The target was a Nudix hydrolase domain-containing protein from Candidatus Amesbacteria, or possibly one domain of it.

Target sequence: MTSGAKGLVVYKNNILLYLRDNKPGIPYPNMWDMPGGGREEGESFEETARREIKEEFGVRPINIKYIGSEYYSGREAWRFICFLDQEEYEKIKLGDEGKKYKFFTLDEISNLNLIQPLKNFINNNREILKSIIENGAEIEPEKFFLANIP

Starting minibinder sequence: EDDEDDEDGEDGEEGKKKRKKIIKILNPIYDILYSILQILVSLYKILKALAGGSSKAAELAKKVAKLIAIFKKMLFKIFMAIRALSQ

A model of the two together, with the target as the first chain:
């Protein structure tokens, strides 16, 4: 049984997304997603998020905050938000990557072909995310929890 | 092995087993309450659609909304308990 973590990576009001491979047989081919993956043996969920971001983008963010979890039937999907400083931003490996990774404003994300779980997450939390990202508001996991249950 | 370690300092293997047992009890309780919340939200939507033509439907919608709020608080508390036990 595998639980996992995802990280919403932010630099100066811009959110880092990656474009999923356009391959038959994978979930959500050629759609935009946030970094993340399955937890490995012995990791905390925060360590999972940092490891996945490092593997995918070459940076291990120092400023990472818990913003919520989905918990159902013993599976956990933990979400974090990461604020990069300039040094971390400059270390990001956007390789052949103008096609695979890009920074977007929250407004620009509305126009992207997002995987459905990310689309739901952004839509459900748009005002909370805007206040945190653009205005430096305090992160309150209860607000995310309440926005993401029916 | 010393039975008193669990609460005074670093968690022992017995403390980890106890926390896992509690989580196994809390998981199905959370799932049941979440399923009931889904039903209450669906019922609330139906009652709101009928409320313009029925004062009884409007009254019931208010009661269901109060139940939804109670269930959301319970779910959050259980969620935070599971998170704390998983640390």
């Amino acid at each position: 049984m595998t639980s996992g973590a995802k990280g919403l990576v932010v630099y100066k009001n811009n959110i880092l997304l990656y474009l999923r491979d356009n391959k038959p047989g994978i979930p959500y081919p050629n759609m935009w997603d946030m970094p993340g993956g399955g937890r490995e043996e012995g990791e905390s969920f925060e360590e999972t998020a940092r490891r996945e971001i490092k593997e995918e983008f070459g940076v291990r963010p120092i400023n990472i905050k818990y913003i919520g979890s989905e918990y159902y039937s013993g599976r956990e999907a933990w979400r974090f938000i990461c604020f990069l400083d300039q040094e971390e931003y400059e270390k990001i490996k956007l390789g052949d990557e103008g096609k695979k990774y890009k920074f977007f404003t929250l407004d620009e994300i509305s126009n992207l072909n997002l995987i459905q779980p990310l689309k739901n997450f952004i839509n459900n939390n748009r005002e909370i995310l805007k206040s945190i990202i653009e205005n430096g508001a305090e992160i309150e996991p209860e607000k995310f929890f309440l926005a993401n249950i029916p | 092995e010393d039975d008193e370690d669990d609460e005074d300092g670093e968690d022992g293997e017995e403390g980890k087993k106890k926390r896992k047992k509690i989580i196994k009890i809390l998981n199905p309780i959370y799932d049941i309450l979440y399923s009931i919340l889904q039903i209450l939200v669906s019922l609330y939507k139906i009652l709101k659609a009928l409320a313009g033509g029925s004062s009884k439907a409007a009254e019931l919608a208010k009661k269901v909304a109060k139940l939804i709020a109670i269930f959301k608080k319970m779910l959050f508390k259980i969620f935070m308990a599971i998170r704390a036990l998983s640390q």

Every structure and every verdict on binding below came from computation, and none was measured.

Introduced into the starting design, Y34E+L37F+Q87G produced a predicted loss in binding. The first two edits lay in the binder's second helix and the third at its C-terminus. Neither design could be placed reliably on the target, so no contact explained the loss.

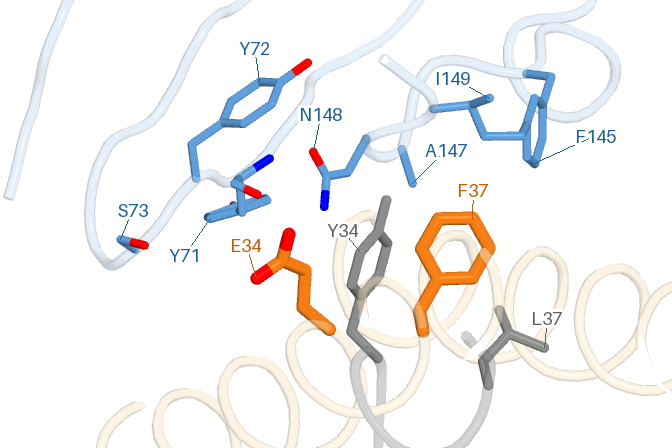
Y34E and L37F near target Y71, F145 and I149, with old side chains in gray, new ones in orange and target residues in blue. In every panel, a dashed line is a polar contact in that particular model; a bond that most other predictions lack is treated as absent in the text.

The F76A mutant was probably a worse binder than the start. It reduced an aromatic side chain in the third helix to a methyl group, but without a dependable pose the cost could not be traced.

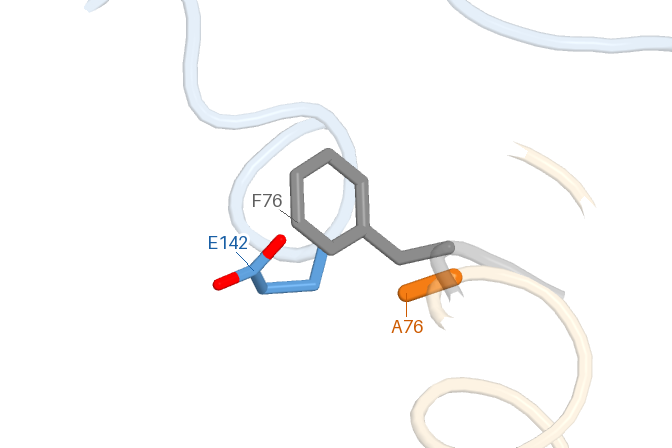
F76A near target E142, with the old binder laid onto the new pose.

With K72E, predicted affinity worsened. The edit reversed a charge in the third helix, and the binder's position on the target remained uncertain.

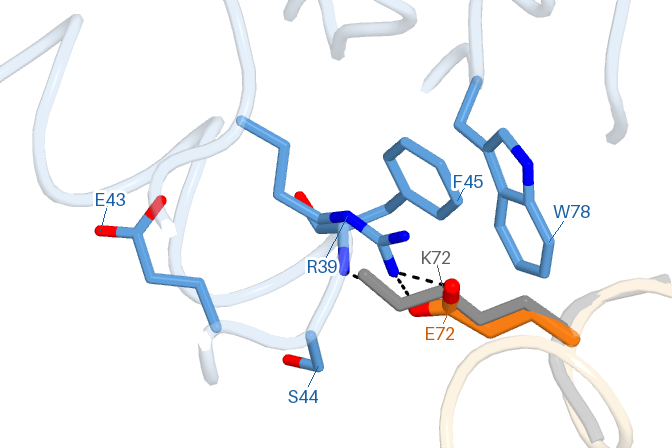
K72E near target R39, E43 and W78, with the old binder laid onto the new pose.

I82L produced a loss in modelled binding. It merely moved the branch point of a hydrophobic side chain in the third helix, and there was no trustworthy interface to show why that mattered.

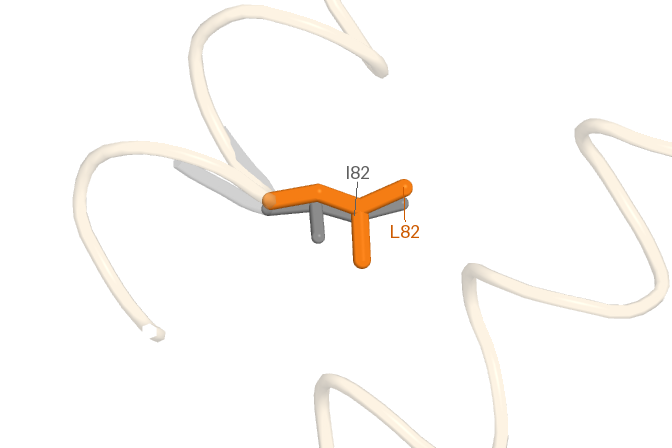
I82L, with the old binder laid onto the new pose and no target residue close enough to draw.

N27F+K72L+F76H probably made a worse binder. It added hydrophobic side chains to the second and third helices while making position 76 more polar. The pose stayed unresolved, and the edits' effects could not be separated.

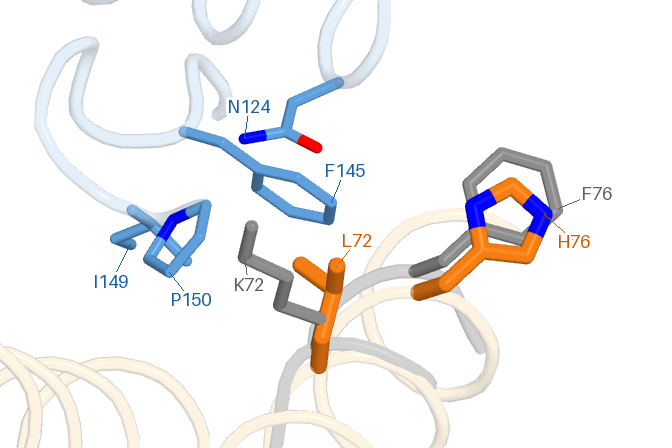
K72L and F76H near target F145, I149 and P150, with the old binder laid onto the new pose.

For L75V, the expected affinity fell. Valine is shorter than leucine and less suited to a helix, and either property may have counted in this third-helix position, although no reliable contacts were available to check. The start remained the running best.

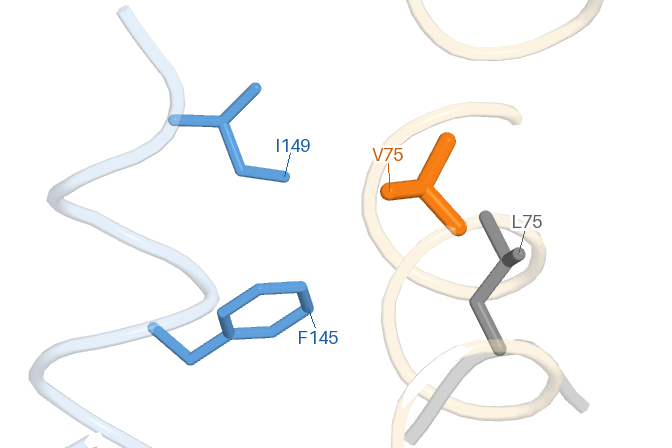
L75V near target F145 and I149.

Introduced into the running best, N27L+L75M+K77A produced a predicted gain in binding. A credible pose now appeared. Binder L27 rested against target M1 and Y71, binder M75 lay against target F145 and I149, and binder A77 made no consistent contact. Replacing a polar amide with leucine plausibly suited the tyrosine ring, while a flexible methionine could adapt to the second hydrophobic patch. No edit could be credited alone, and all three were carried forward.

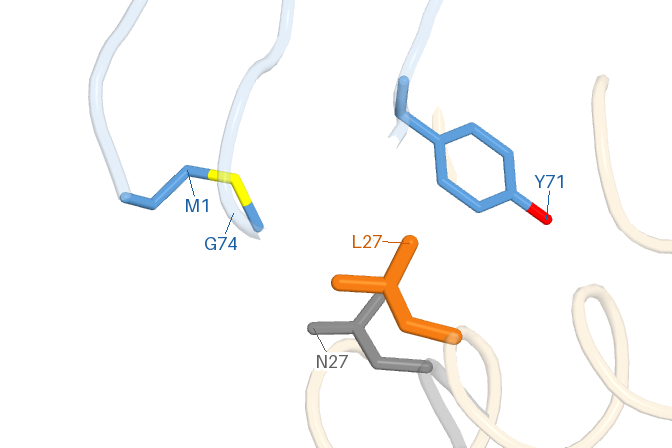
N27L with target M1, Y71 and G74.

The F76R mutant was probably a much worse binder. Binder F76 had packed against target E142 and F145, and with arginine there the pose was no longer dependable. Although a positive charge might seem a good partner for E142, the site appeared to prefer a broad nonpolar ring, in keeping with the earlier loss on changing to alanine.

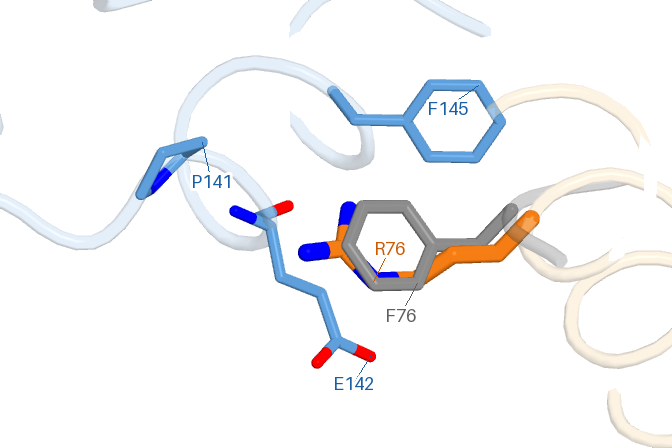
F76R near target P141, E142 and F145, with the mutant laid onto the earlier pose.

With R83L, predicted affinity declined. Binder R83, late in the third helix, had lain against Y66 and W78 on the target's strands, and the leucine mutant could not be placed with confidence. Arginine can lie along aromatic rings, but this result did not establish whether its charge or its shape mattered.

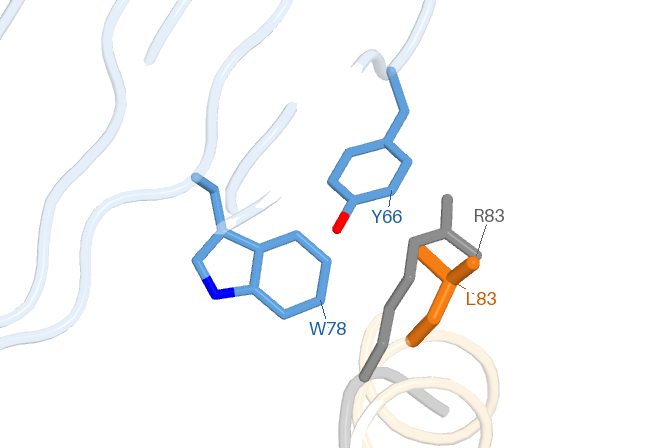
R83L with target Y66 and W78.

D31E+K72N+F76H produced a large loss in modelled binding. Binder D31 had only grazed target Y71, whereas binder K72 had packed against target L146 and I149 and hydrogen-bonded to the backbone of target P150. These contacts, and those of binder F76, gave way to an uncertain pose. A shorter side chain at 72 and a more polar ring at 76 were both plausible causes.

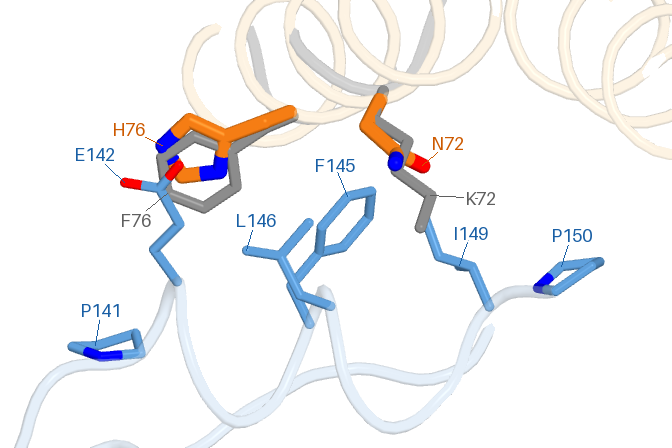
F76H and K72N near target E142, F145, I149 and P150, with the mutant laid onto the earlier pose.

R83V was probably neutral for binding. Valine preserved the packing against target Y66 and W78 and also touched target Y71. Position 83 therefore did not seem to need a positive charge, though the contacts did not explain why valine was tolerated and leucine was not. The running best kept its arginine.

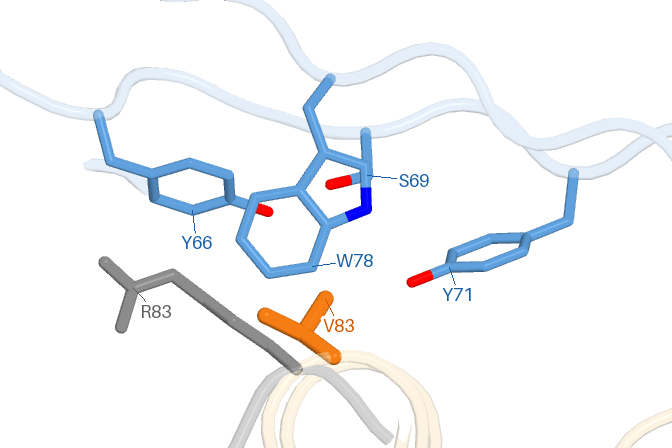
R83V with target Y66, S69, Y71 and W78.

For V41Y, the expected affinity worsened. Binder V41, in the second helix, had sat against P150, the target's last residue, and the mutant had no reliable pose. Tyrosine may have been too large for a space that valine filled adequately.

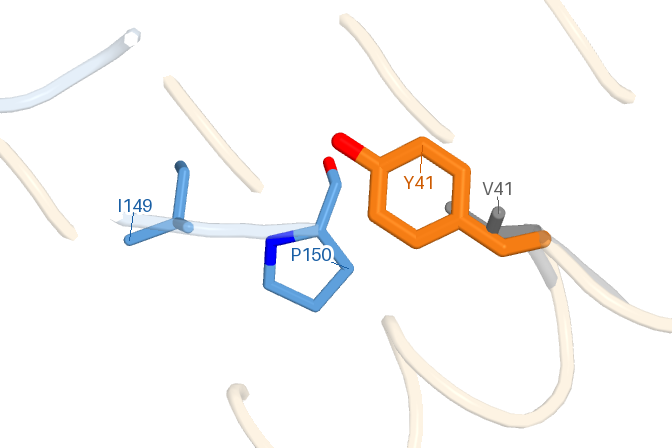
V41Y near target I149 and P150, with the mutant laid onto the earlier pose.

Introduced into the running best, Y34K produced a gain in predicted binding. Binder Y34 had packed against target I149 and P150, whereas the lysine hydrogen-bonded to the backbone of target Y71. Its long, flexible chain presumably let the amino group reach a carbonyl oxygen.

The surrounding contacts also shifted. Binder L27 gained packing against target G74 and E76, and the backbone of binder F79 formed a hydrogen bond to target Y71, while binder K72 lost its bond to target P150. The benefit may thus have come partly from a reseating of the helices. Y34K joined the running best.

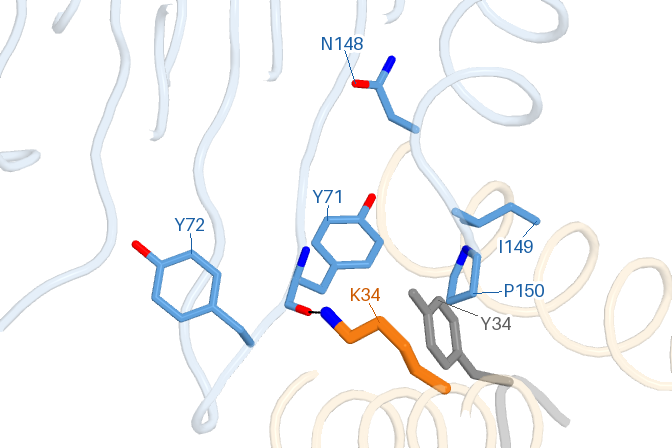
Y34K with target Y71, Y72, I149 and P150.

D31E, now on its own, was probably a neutral change. Binder D31 had come to hydrogen-bond with the backbone of target S73 and G74, and the longer glutamate kept these bonds while adding packing against target Y72. Binder F79 exchanged contact with target S69 for Y66 and lost its backbone bond to target Y71. Either acid seemed to suit this target loop, which pointed to positions 72 and 76 in the earlier D31E+K72N+F76H loss, although the background had since changed. Aspartate was retained.

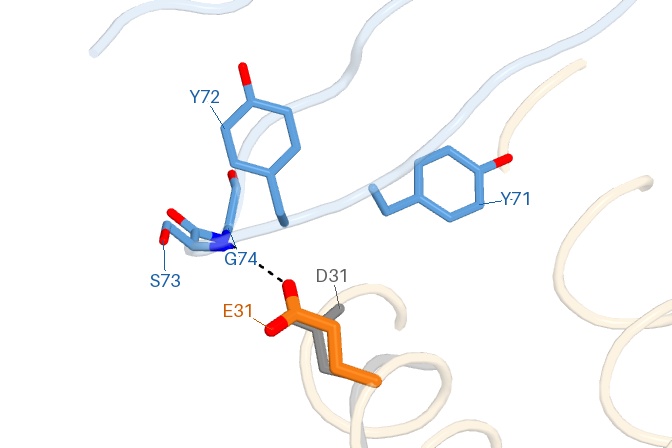
D31E with target Y71, Y72, S73 and G74.

With Q38N, predicted affinity was maintained. Both amides, projecting from the second helix, touched target P150, so side-chain length appeared to matter little here. The edit was not carried forward.

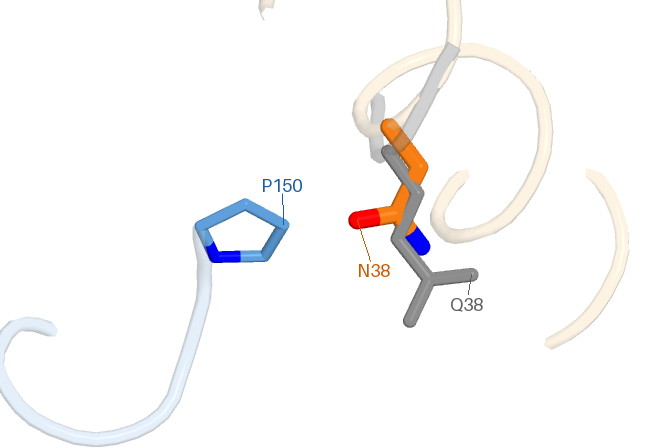
Q38N with target P150.

F79M produced a large gain in modelled binding. Methionine packed against the same target residues as the phenylalanine had, S69, Y71 and F145, although the backbone hydrogen bond to Y71 disappeared. Elsewhere, binder K72 recovered its bond to the backbone of target P150, binder F76 reached target P141, and binder M80 met target Y66. Binder Q38 left target P150, and binder I82 and S86 lost their packing and hydrogen bond, respectively, with target E76. A flexible side chain probably fitted between the target's aromatic rings better than a rigid one, letting the third helix settle differently. The edit was kept.

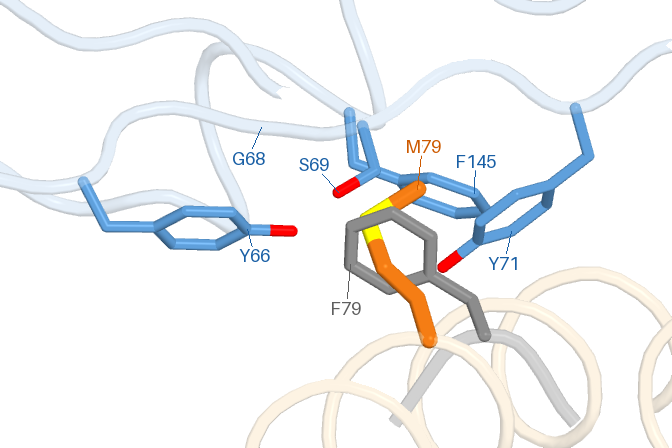
F79M with target Y66, S69, Y71 and F145.

The best design overall was therefore N27L+Y34K+L75M+K77A+F79M, which had a confidently modelled interface and was predicted to bind far better than the start.

Final sequence: EDDEDDEDGEDGEEGKKKRKKIIKILLPIYDILKSILQILVSLYKILKALAGGSSKAAELAKKVAKLIAIFKKMMFAIMMAIRALSQ

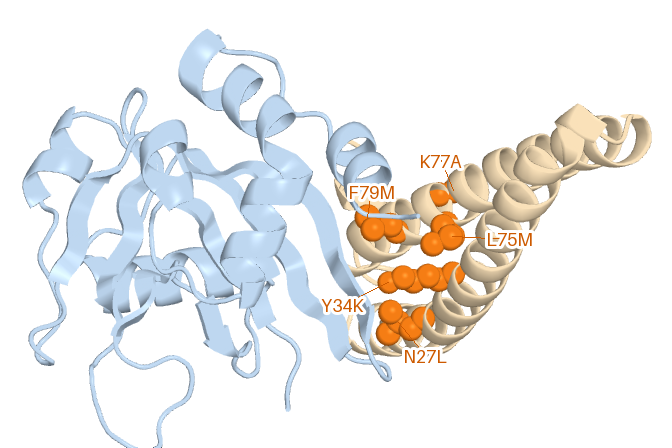
The final complex, with the target in pale blue, the binder in pale orange and side chains that differ from the start as orange spheres.

The predictions favored a largely nonpolar face, built from two binder helices, covering target Y66, Y71 and W78 on the strands and the C-terminal stretch from P141 to P150. At its center they favored a flexible methionine at binder position 79, between target Y71 and F145, and phenylalanine at 76, against target P141, E142 and F145. Binder L27 and M75 added hydrophobic contacts with the same two aromatic residues, though their benefit was seen only together with K77A. Binder Y30 and I82 also lay against target Y71, while binder M80, R83 and S86 covered target Y66 and W78.

Around this core, the models favored lysine over tyrosine at binder position 34 and retained a lysine at 72 that reached the backbone of target P150, beside the aliphatic binder residues L37 and V41. They tolerated either acid at 31, either amide at 38, and arginine or valine at 83. They disfavored arginine or alanine at 76, a bulky tyrosine at 41 and leucine at 83. Glutamate at 72, valine at 75 and leucine at 82 were also disfavored, but only in a design that lacked a reliable pose.